The target is a MerR family transcriptional regulator from Actinomycetes: MTTLTPAAAAGRTGVSIDTLRYYEREGLIGPIRRTTGGRRAYTDEDVFWIGLVTCFREAGLGIADVRGFVAILRAEHSAQDRVAFLRDRRAALEQRVAALSRAIGVLDEKIAYYGSAPEPEPEPESEPEAEPVPVPVPQPGAVRLDDTA

The starting design is a 72-residue minibinder: SNIQIFLIFMLLRFIDFKSNDDLSKEAKEQLVKEFEETVEELKKDDSEESKRLLRAYEIVLDFMKKELKKSQ

Folding the sequences together gives this model.
Amino acid sequence: MTTLTPAAAAGRTGVSIDTLRYYEREGLIGPIRRTTGGRRAYTDEDVFWIGLVTCFREAGLGIADVRGFVAILRAEHSAQDRVAFLRDRRAALEQRVAALSRAIGVLDEKIAYYGSAPEPEPEPESEPEAEPVPVPVPQPGAVRLDDTA
Amino acid sequence: SNIQIFLIFMLLRFIDFKSNDDLSKEAKEQLVKEFEETVEELKKDDSEESKRLLRAYEIVLDFMKKELKKSQ
């Protein structure tokens, strides 16, 4: 089993050495092995975690969320701690669903108002009809979450 | 954002692969196929969001394939 120097691990993963140290400090990777001389030695598994953590961070997941998922994947927490974390993620998703439901309700009210008016209010003359907004879901044919649930 | 939702879905499926001791080898192979299909669909879209999601799926898919080879 081979190991990489900090410079090689940073090069392989596309992040700075300072970022690797930050990830270790925050509990997102590691613990990192040390050489006899005390320098960090990164394994292939460490490179995997560095890459995955970086993808999560680039997508805007917060540090606490990234740490929680990593801990579950490494089986580092009790079942009770895993359930608590997953319930938090579920609650966060429910808040997003509620917000979207409220926005849809407002759209329904506008549709009903304009659809029932005997003479619609004049629209701004300079406002062109926008092209339909694509649905923000994966394209058909992909393995979707509803197929796996 | 949508990418975060899709990343969470990916992670939940990966948790099944990595942490569910009751999952059969055949079920793990099906998860690999599901990830492969998602990778192929994401390659069709040049958006920055799809490119970021693709990178995450490829990293995880490579790990999953290596783990299955060890168990064979």

The site is largely helical and hydrophobic. It includes the target's F48, G51, L52, C55, F56 and A59 in one stretch, and F69, I72, L73, F85 and L86 further along, together with charged residues such as E58, R82, R89 and R96. The binder meets it with helices 1 and 3. All structures and binding outcomes here come from computation, not experiment. Each mutant is made from the running best and compared with it.

Q: How is I59A predicted to change binding to the target?

A: It erodes predicted binding. In binder helix 3, I59 rests against the target's F48 and G51, whereas alanine only grazes F48, L52 and C55. The binder repositions, and its Q4 loses hydrogen bonds to the backbone of target A59 and G60. A methyl group is probably too small to fill the space beside the target's glycine. The starting design remains the running best.

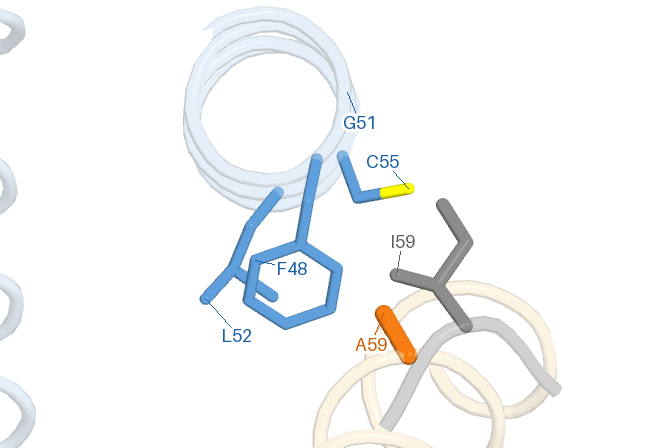
Binder mutation I59A near target F48, G51, L52 and C55, with the old side chain in gray, the new one in orange and target residues in blue. Each close-up shows one of several predicted models, with close polar atoms joined by dashes; some don't hold up in repeat predictions, and the text doesn't count them.

Q: Does R13T favour or disfavour binding in the model?

A: It disfavours modelled binding. Neither arginine nor threonine at this helix 1 position keeps in touch with the target, yet the binder moves and its Q4 loses the same hydrogen bonds. Threonine suits helices less well than arginine, so the effect may be indirect. The mutation is dropped.

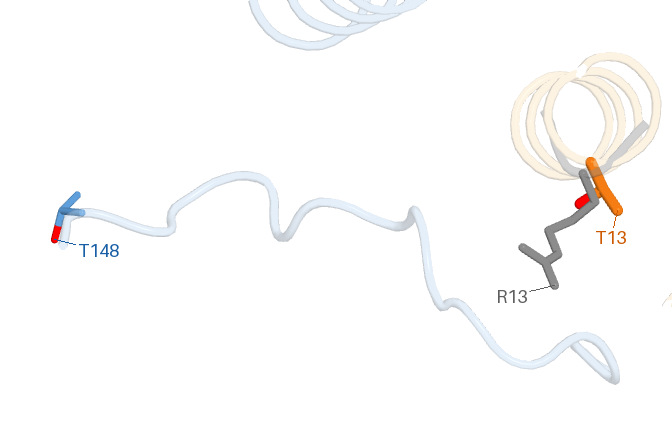
Binder mutation R13T, shown with target T148.

Q: Is F14L expected to weaken the interaction between binder and target?

A: Yes, it weakens the predicted interaction. F14, in binder helix 1, spans the target's F48 and L73, while leucine reaches only L73. New contacts elsewhere do not make up the difference, which suggests that the broad aromatic ring is needed to reach F48. The binder keeps F14.

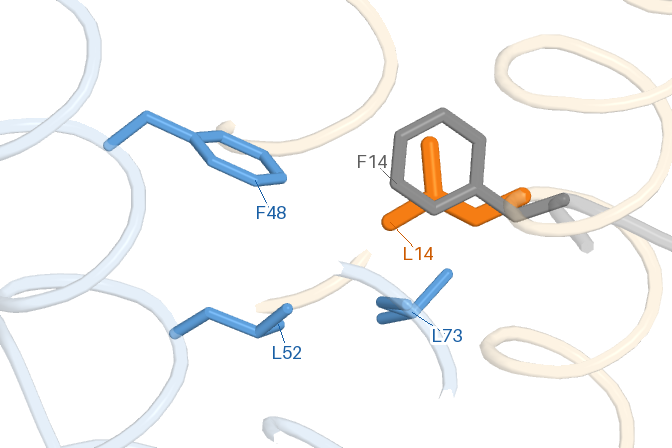
Binder mutation F14L beside target F48, L52 and L73.

Q: Assume L7M and F63Y are introduced together. Is binding predicted to drop?

A: No, it is predicted to rise. In binder helix 1, L7 only brushes the target's C55, F56 and A59, but the longer, flexible methionine settles against F56. In helix 3, tyrosine keeps the contact that F63 makes with target F48. The binder also adjusts its position. Closer packing around F56 is a plausible cause, though neither mutation is tested alone. This mutant becomes the running best.

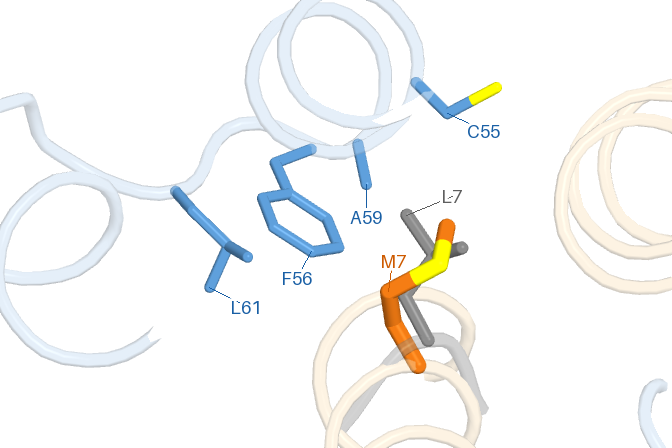
Binder mutation L7M among target C55, F56, A59 and L61.

Q: Does the R55M mutant lose predicted affinity for the target?

A: No, predicted affinity is about the same. The binder's R55, in helix 3, forms a salt bridge with target E58. Methionine gives that up and lies against target C55, so a nonpolar contact apparently offsets the lost charge pair. With no clear gain, R55 stays.

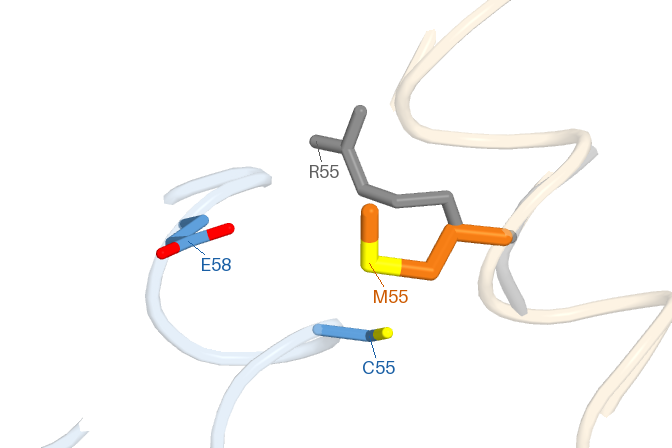
Binder mutation R55M next to target C55 and E58.

Q: What do I5Y and E49V together do to computed binding?

A: They leave computed binding much as it is. I5, early in binder helix 1, touches target L93. Tyrosine keeps that contact and also leans on target R96 and hydrogen-bonds to it. Binder position 49, in helix 3, makes no lasting contact in either form. The added contacts bring no clear benefit in this pairing, and neither mutation is kept.

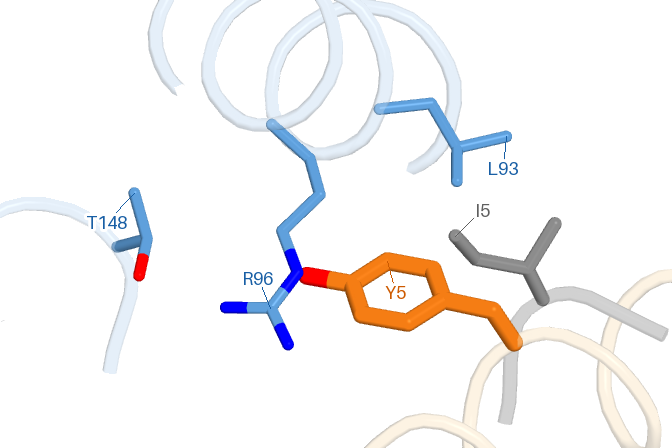
Binder mutation I5Y with target L93, R96 and T148.

Q: Is the combination of L42I and L53N predicted to favour or disfavour binding?

A: It disfavours predicted binding. Neither leucine, L42 in binder helix 2 or L53 in helix 3, holds a contact with the target. I42 makes none either, while N53 meets target E58. The binder sits differently, losing the contact of its I3 with target A59 and the hydrogen bonds from its Q4. The leucines may support the binder's own fold, though their roles cannot be separated here. Both are retained.

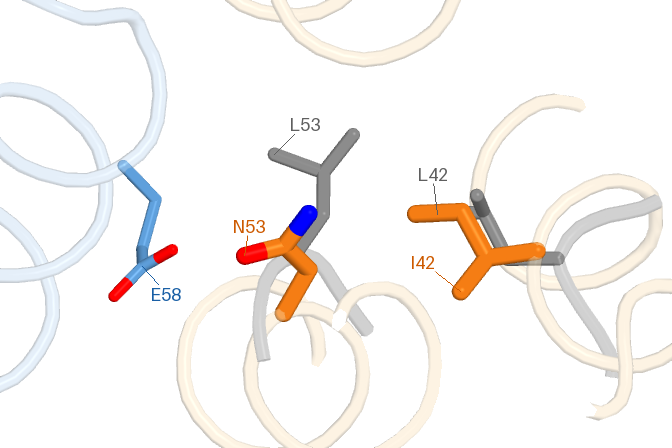
Binder mutations L53N and L42I with target E58, the old binder overlaid on the new pose.

Q: Does L11V weaken the modelled interaction?

A: No, the modelled interaction tightens. L11, in the middle of binder helix 1, lies against the target's F56 and F69, and valine keeps both contacts. Binder K18 also picks up target W49. The contacts say little about the cause, but a compact side chain may fit more comfortably against the two rings. L11V joins the running best.

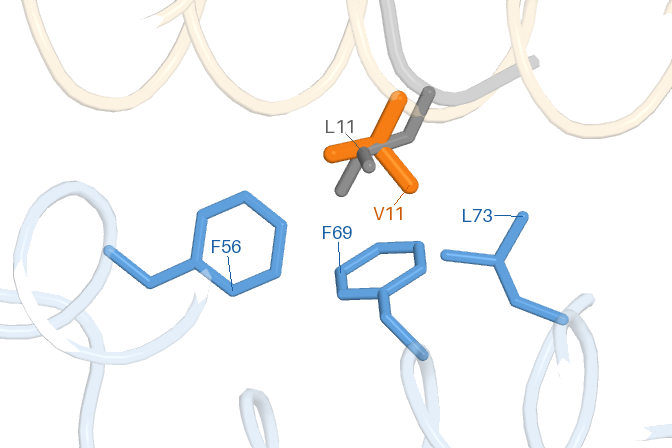
Binder mutation L11V facing target F56, F69 and L73.

Q: Suppose I8L and I15M are both made. Is binding predicted to fall?

A: No, it is predicted to improve. Both lie in binder helix 1. I8 touches target F69, and leucine adds R89. I15 touches target I72 and L73, while methionine keeps I72 and trades L73 for R82 and F85. As the binder resettles, its V11 takes up target L73 and its R52 meets target E58. The pair seems to cover more of the site, helped by the nonpolar stems of the target's arginines. Both mutations are carried forward.

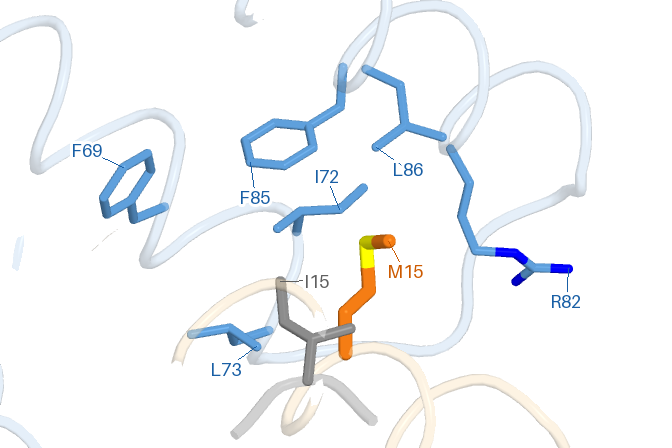
Binder mutation I15M amid target F69, I72, L73, R82, F85 and L86.

Q: Does the mutant carrying S19A and I59L lose computed affinity?

A: No, computed affinity is essentially preserved. In binder helix 1, S19 touches target R82 and alanine does not. In helix 3, leucine covers the target's F48 and G51 as I59 does. Binder V60 gains target F48, while binder K18 loses its hydrogen bond to the backbone of target L73. These small changes may cancel, and the running best stands.

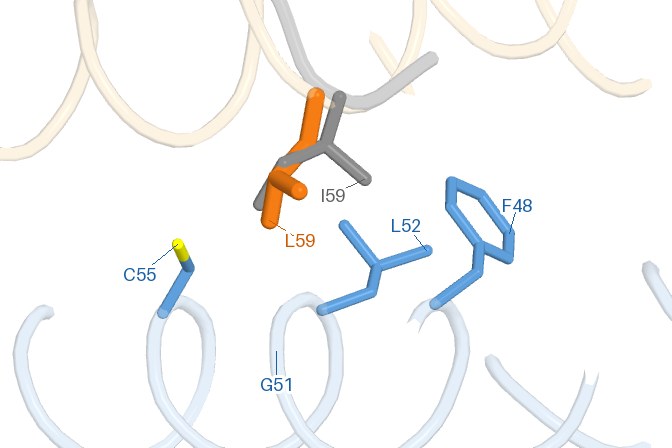
Binder mutation I59L beside target F48, G51, L52 and C55.

Q: How does L23R alter predicted binding?

A: It leaves predicted binding about level. Position 23 is in a binder loop, where neither leucine nor arginine engages the target, so the new charge has no evident partner. Elsewhere, the backbone of binder S1 gains a hydrogen bond to target R96, and binder R52 slips off target E58. The mutation is not adopted.

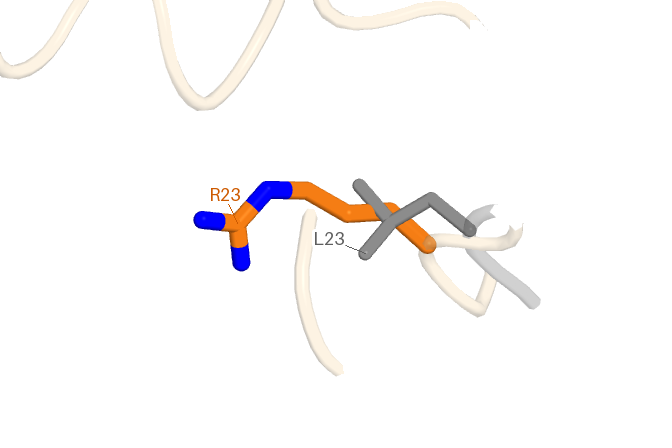
Binder mutation L23R, with no target residue near enough to be drawn.

Q: In the model, does L8V favour binding or disfavour it?

A: It disfavours modelled binding. L8, in binder helix 1, reaches the target's F69 and R89, but the shorter valine reaches only F69. The binder also loses the hydrogen bond from its K18 and the contact of its R52 with target E58. Like the original isoleucine, valine branches close to the backbone and misses R89, so leucine's reach probably matters. L8 stays.

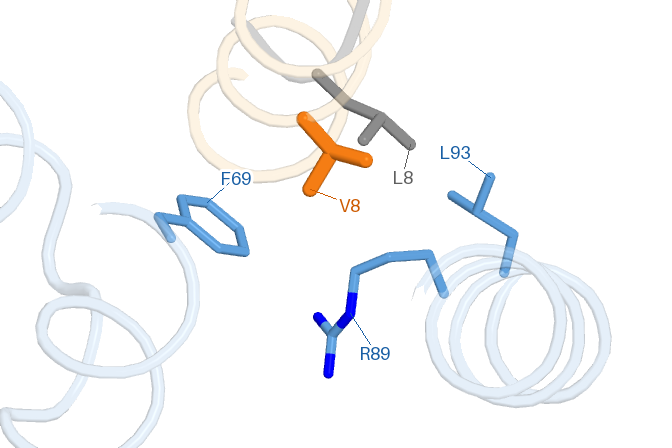
Binder mutation L8V near target F69, R89 and L93.

Q: Is R52I predicted to loosen the binder's hold on the target?

A: No, the hold is predicted to tighten. R52, in binder helix 3, lies against target E58 without forming a salt bridge. Isoleucine keeps that contact and adds target C55. A compact hydrophobic group likely suits this spot better than a long, charged one. This mutant is the new running best.

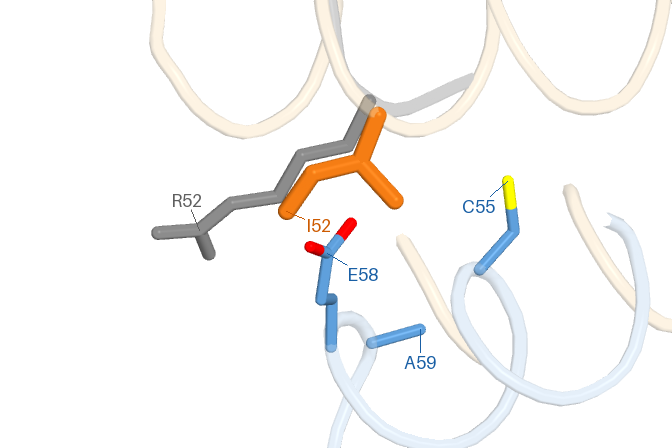
Binder mutation R52I by target C55, E58 and A59.

Q: Assume I59L is now introduced alone. Is binding predicted to drop?

A: No, it is predicted to stay about level. In binder helix 3, I59 now touches the target's F48, G51 and L52. Leucine keeps F48 and G51, and binder V60 gains target F48. Taken with I59A, this suggests that hydrophobic bulk matters more here than exact branching. I59 is kept.

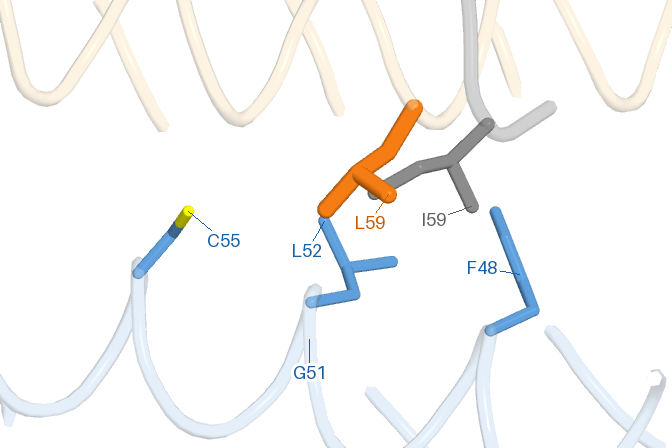
Binder mutation I59L against target F48, G51, L52 and C55.

Q: Is the mutant with V11M and A56Y expected to lose affinity?

A: Yes, it loses a great deal of predicted affinity. In binder helix 1, V11 touches the target's F56, F69 and L73, and methionine swaps F56 for F85. In helix 3, A56 touches only target C55, while tyrosine extends to L52 and F56. The binder is displaced, so its L8 leaves target F69, its M15 leaves target F85 and its K18 loses the hydrogen bond. The larger side chains probably crowd the centre of the interface, though either could be responsible. Both are discarded.

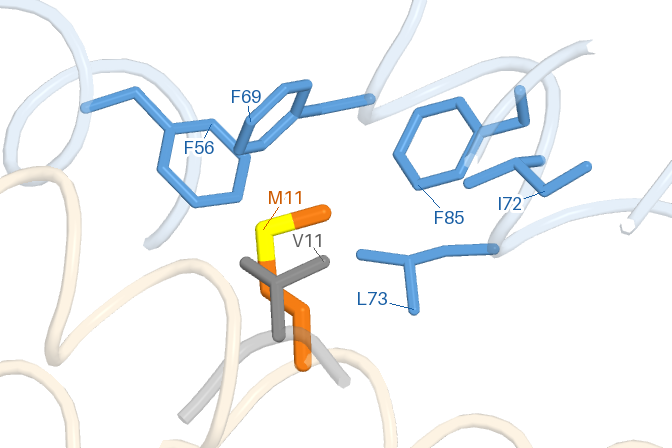
Binder mutation V11M among target F56, F69, I72, L73 and F85.

Q: How do M7Y and D21P together affect computed binding?

A: They erode computed binding severely. M7, in binder helix 1, touches the target's C55 and F56, and tyrosine adds A59. In the binder's loop, proline removes the like-charge pairing of D21 with target E76. Both changes look helpful locally, but binder I52 loses target C55 and binder K18 loses its hydrogen bond. The rigid ring may crowd its neighbours, or proline may strain the loop. Neither mutation is kept.

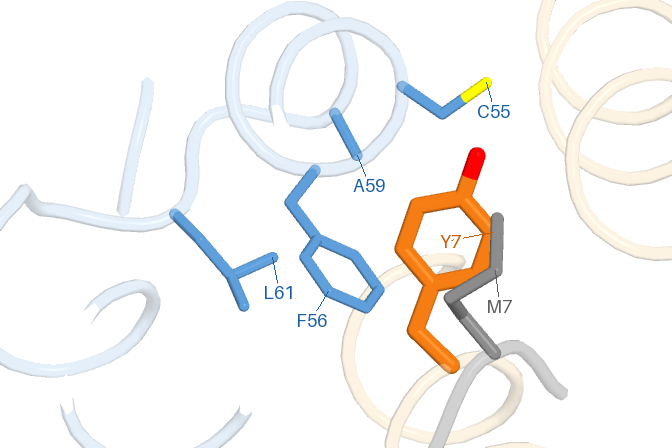
Binder mutation M7Y beside target C55, F56, A59 and L61.

The overall best design carries L7M, I8L, L11V, I15M, R52I and F63Y. It is predicted to bind far better than the starting design, and its interface is modelled with confidence.

Its sequence is: SNIQIFMLFMVLRFMDFKSNDDLSKEAKEQLVKEFEETVEELKKDDSEESKILLRAYEIVLDYMKKELKKSQ

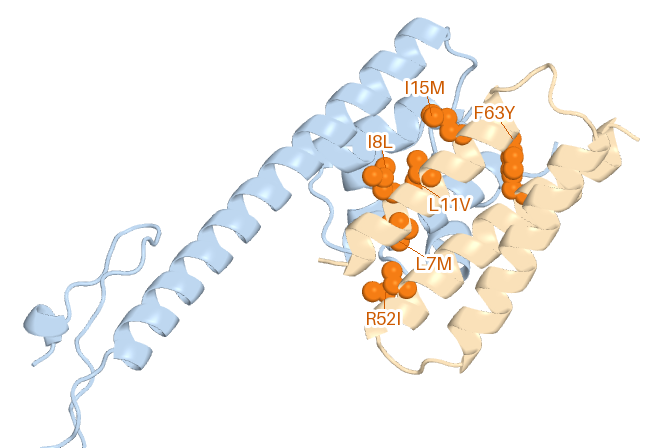
The final complex, with the target in pale blue, the binder in pale orange and the side chains that differ from the start as orange spheres.

For this target, the predictions favour two helices bearing hydrophobic side chains of well-matched size. On binder helix 1, that means a compact valine at 11 against target F56, F69 and L73, a leucine at 8 reaching F69 and R89, and an aromatic ring at 14 spanning F48 and L73. Flexible methionines, each gained as part of a pair, fit at 7 by target C55 and F56 and at 15 by target I72, R82, F85 and L86.

On binder helix 3, the predictions favour isoleucine at 52 by target C55 and E58, and isoleucine or leucine at 59 over target F48 and G51. The best design also has a small alanine at 56, valine at 60 and an aromatic ring at 63. Its Q4 and K18 hydrogen-bond to the target's backbone, while the salt bridge from its R55 appears replaceable.

The predictions argue against shrinking binder positions 8, 14 or 59, against enlarging 11 and 56 together, and against combining tyrosine at 7 with proline at 21. They also counsel care with residues that make no direct contact, such as the binder's R13 and the pair L42 and L53, where mutations can still disturb how it sits on the target.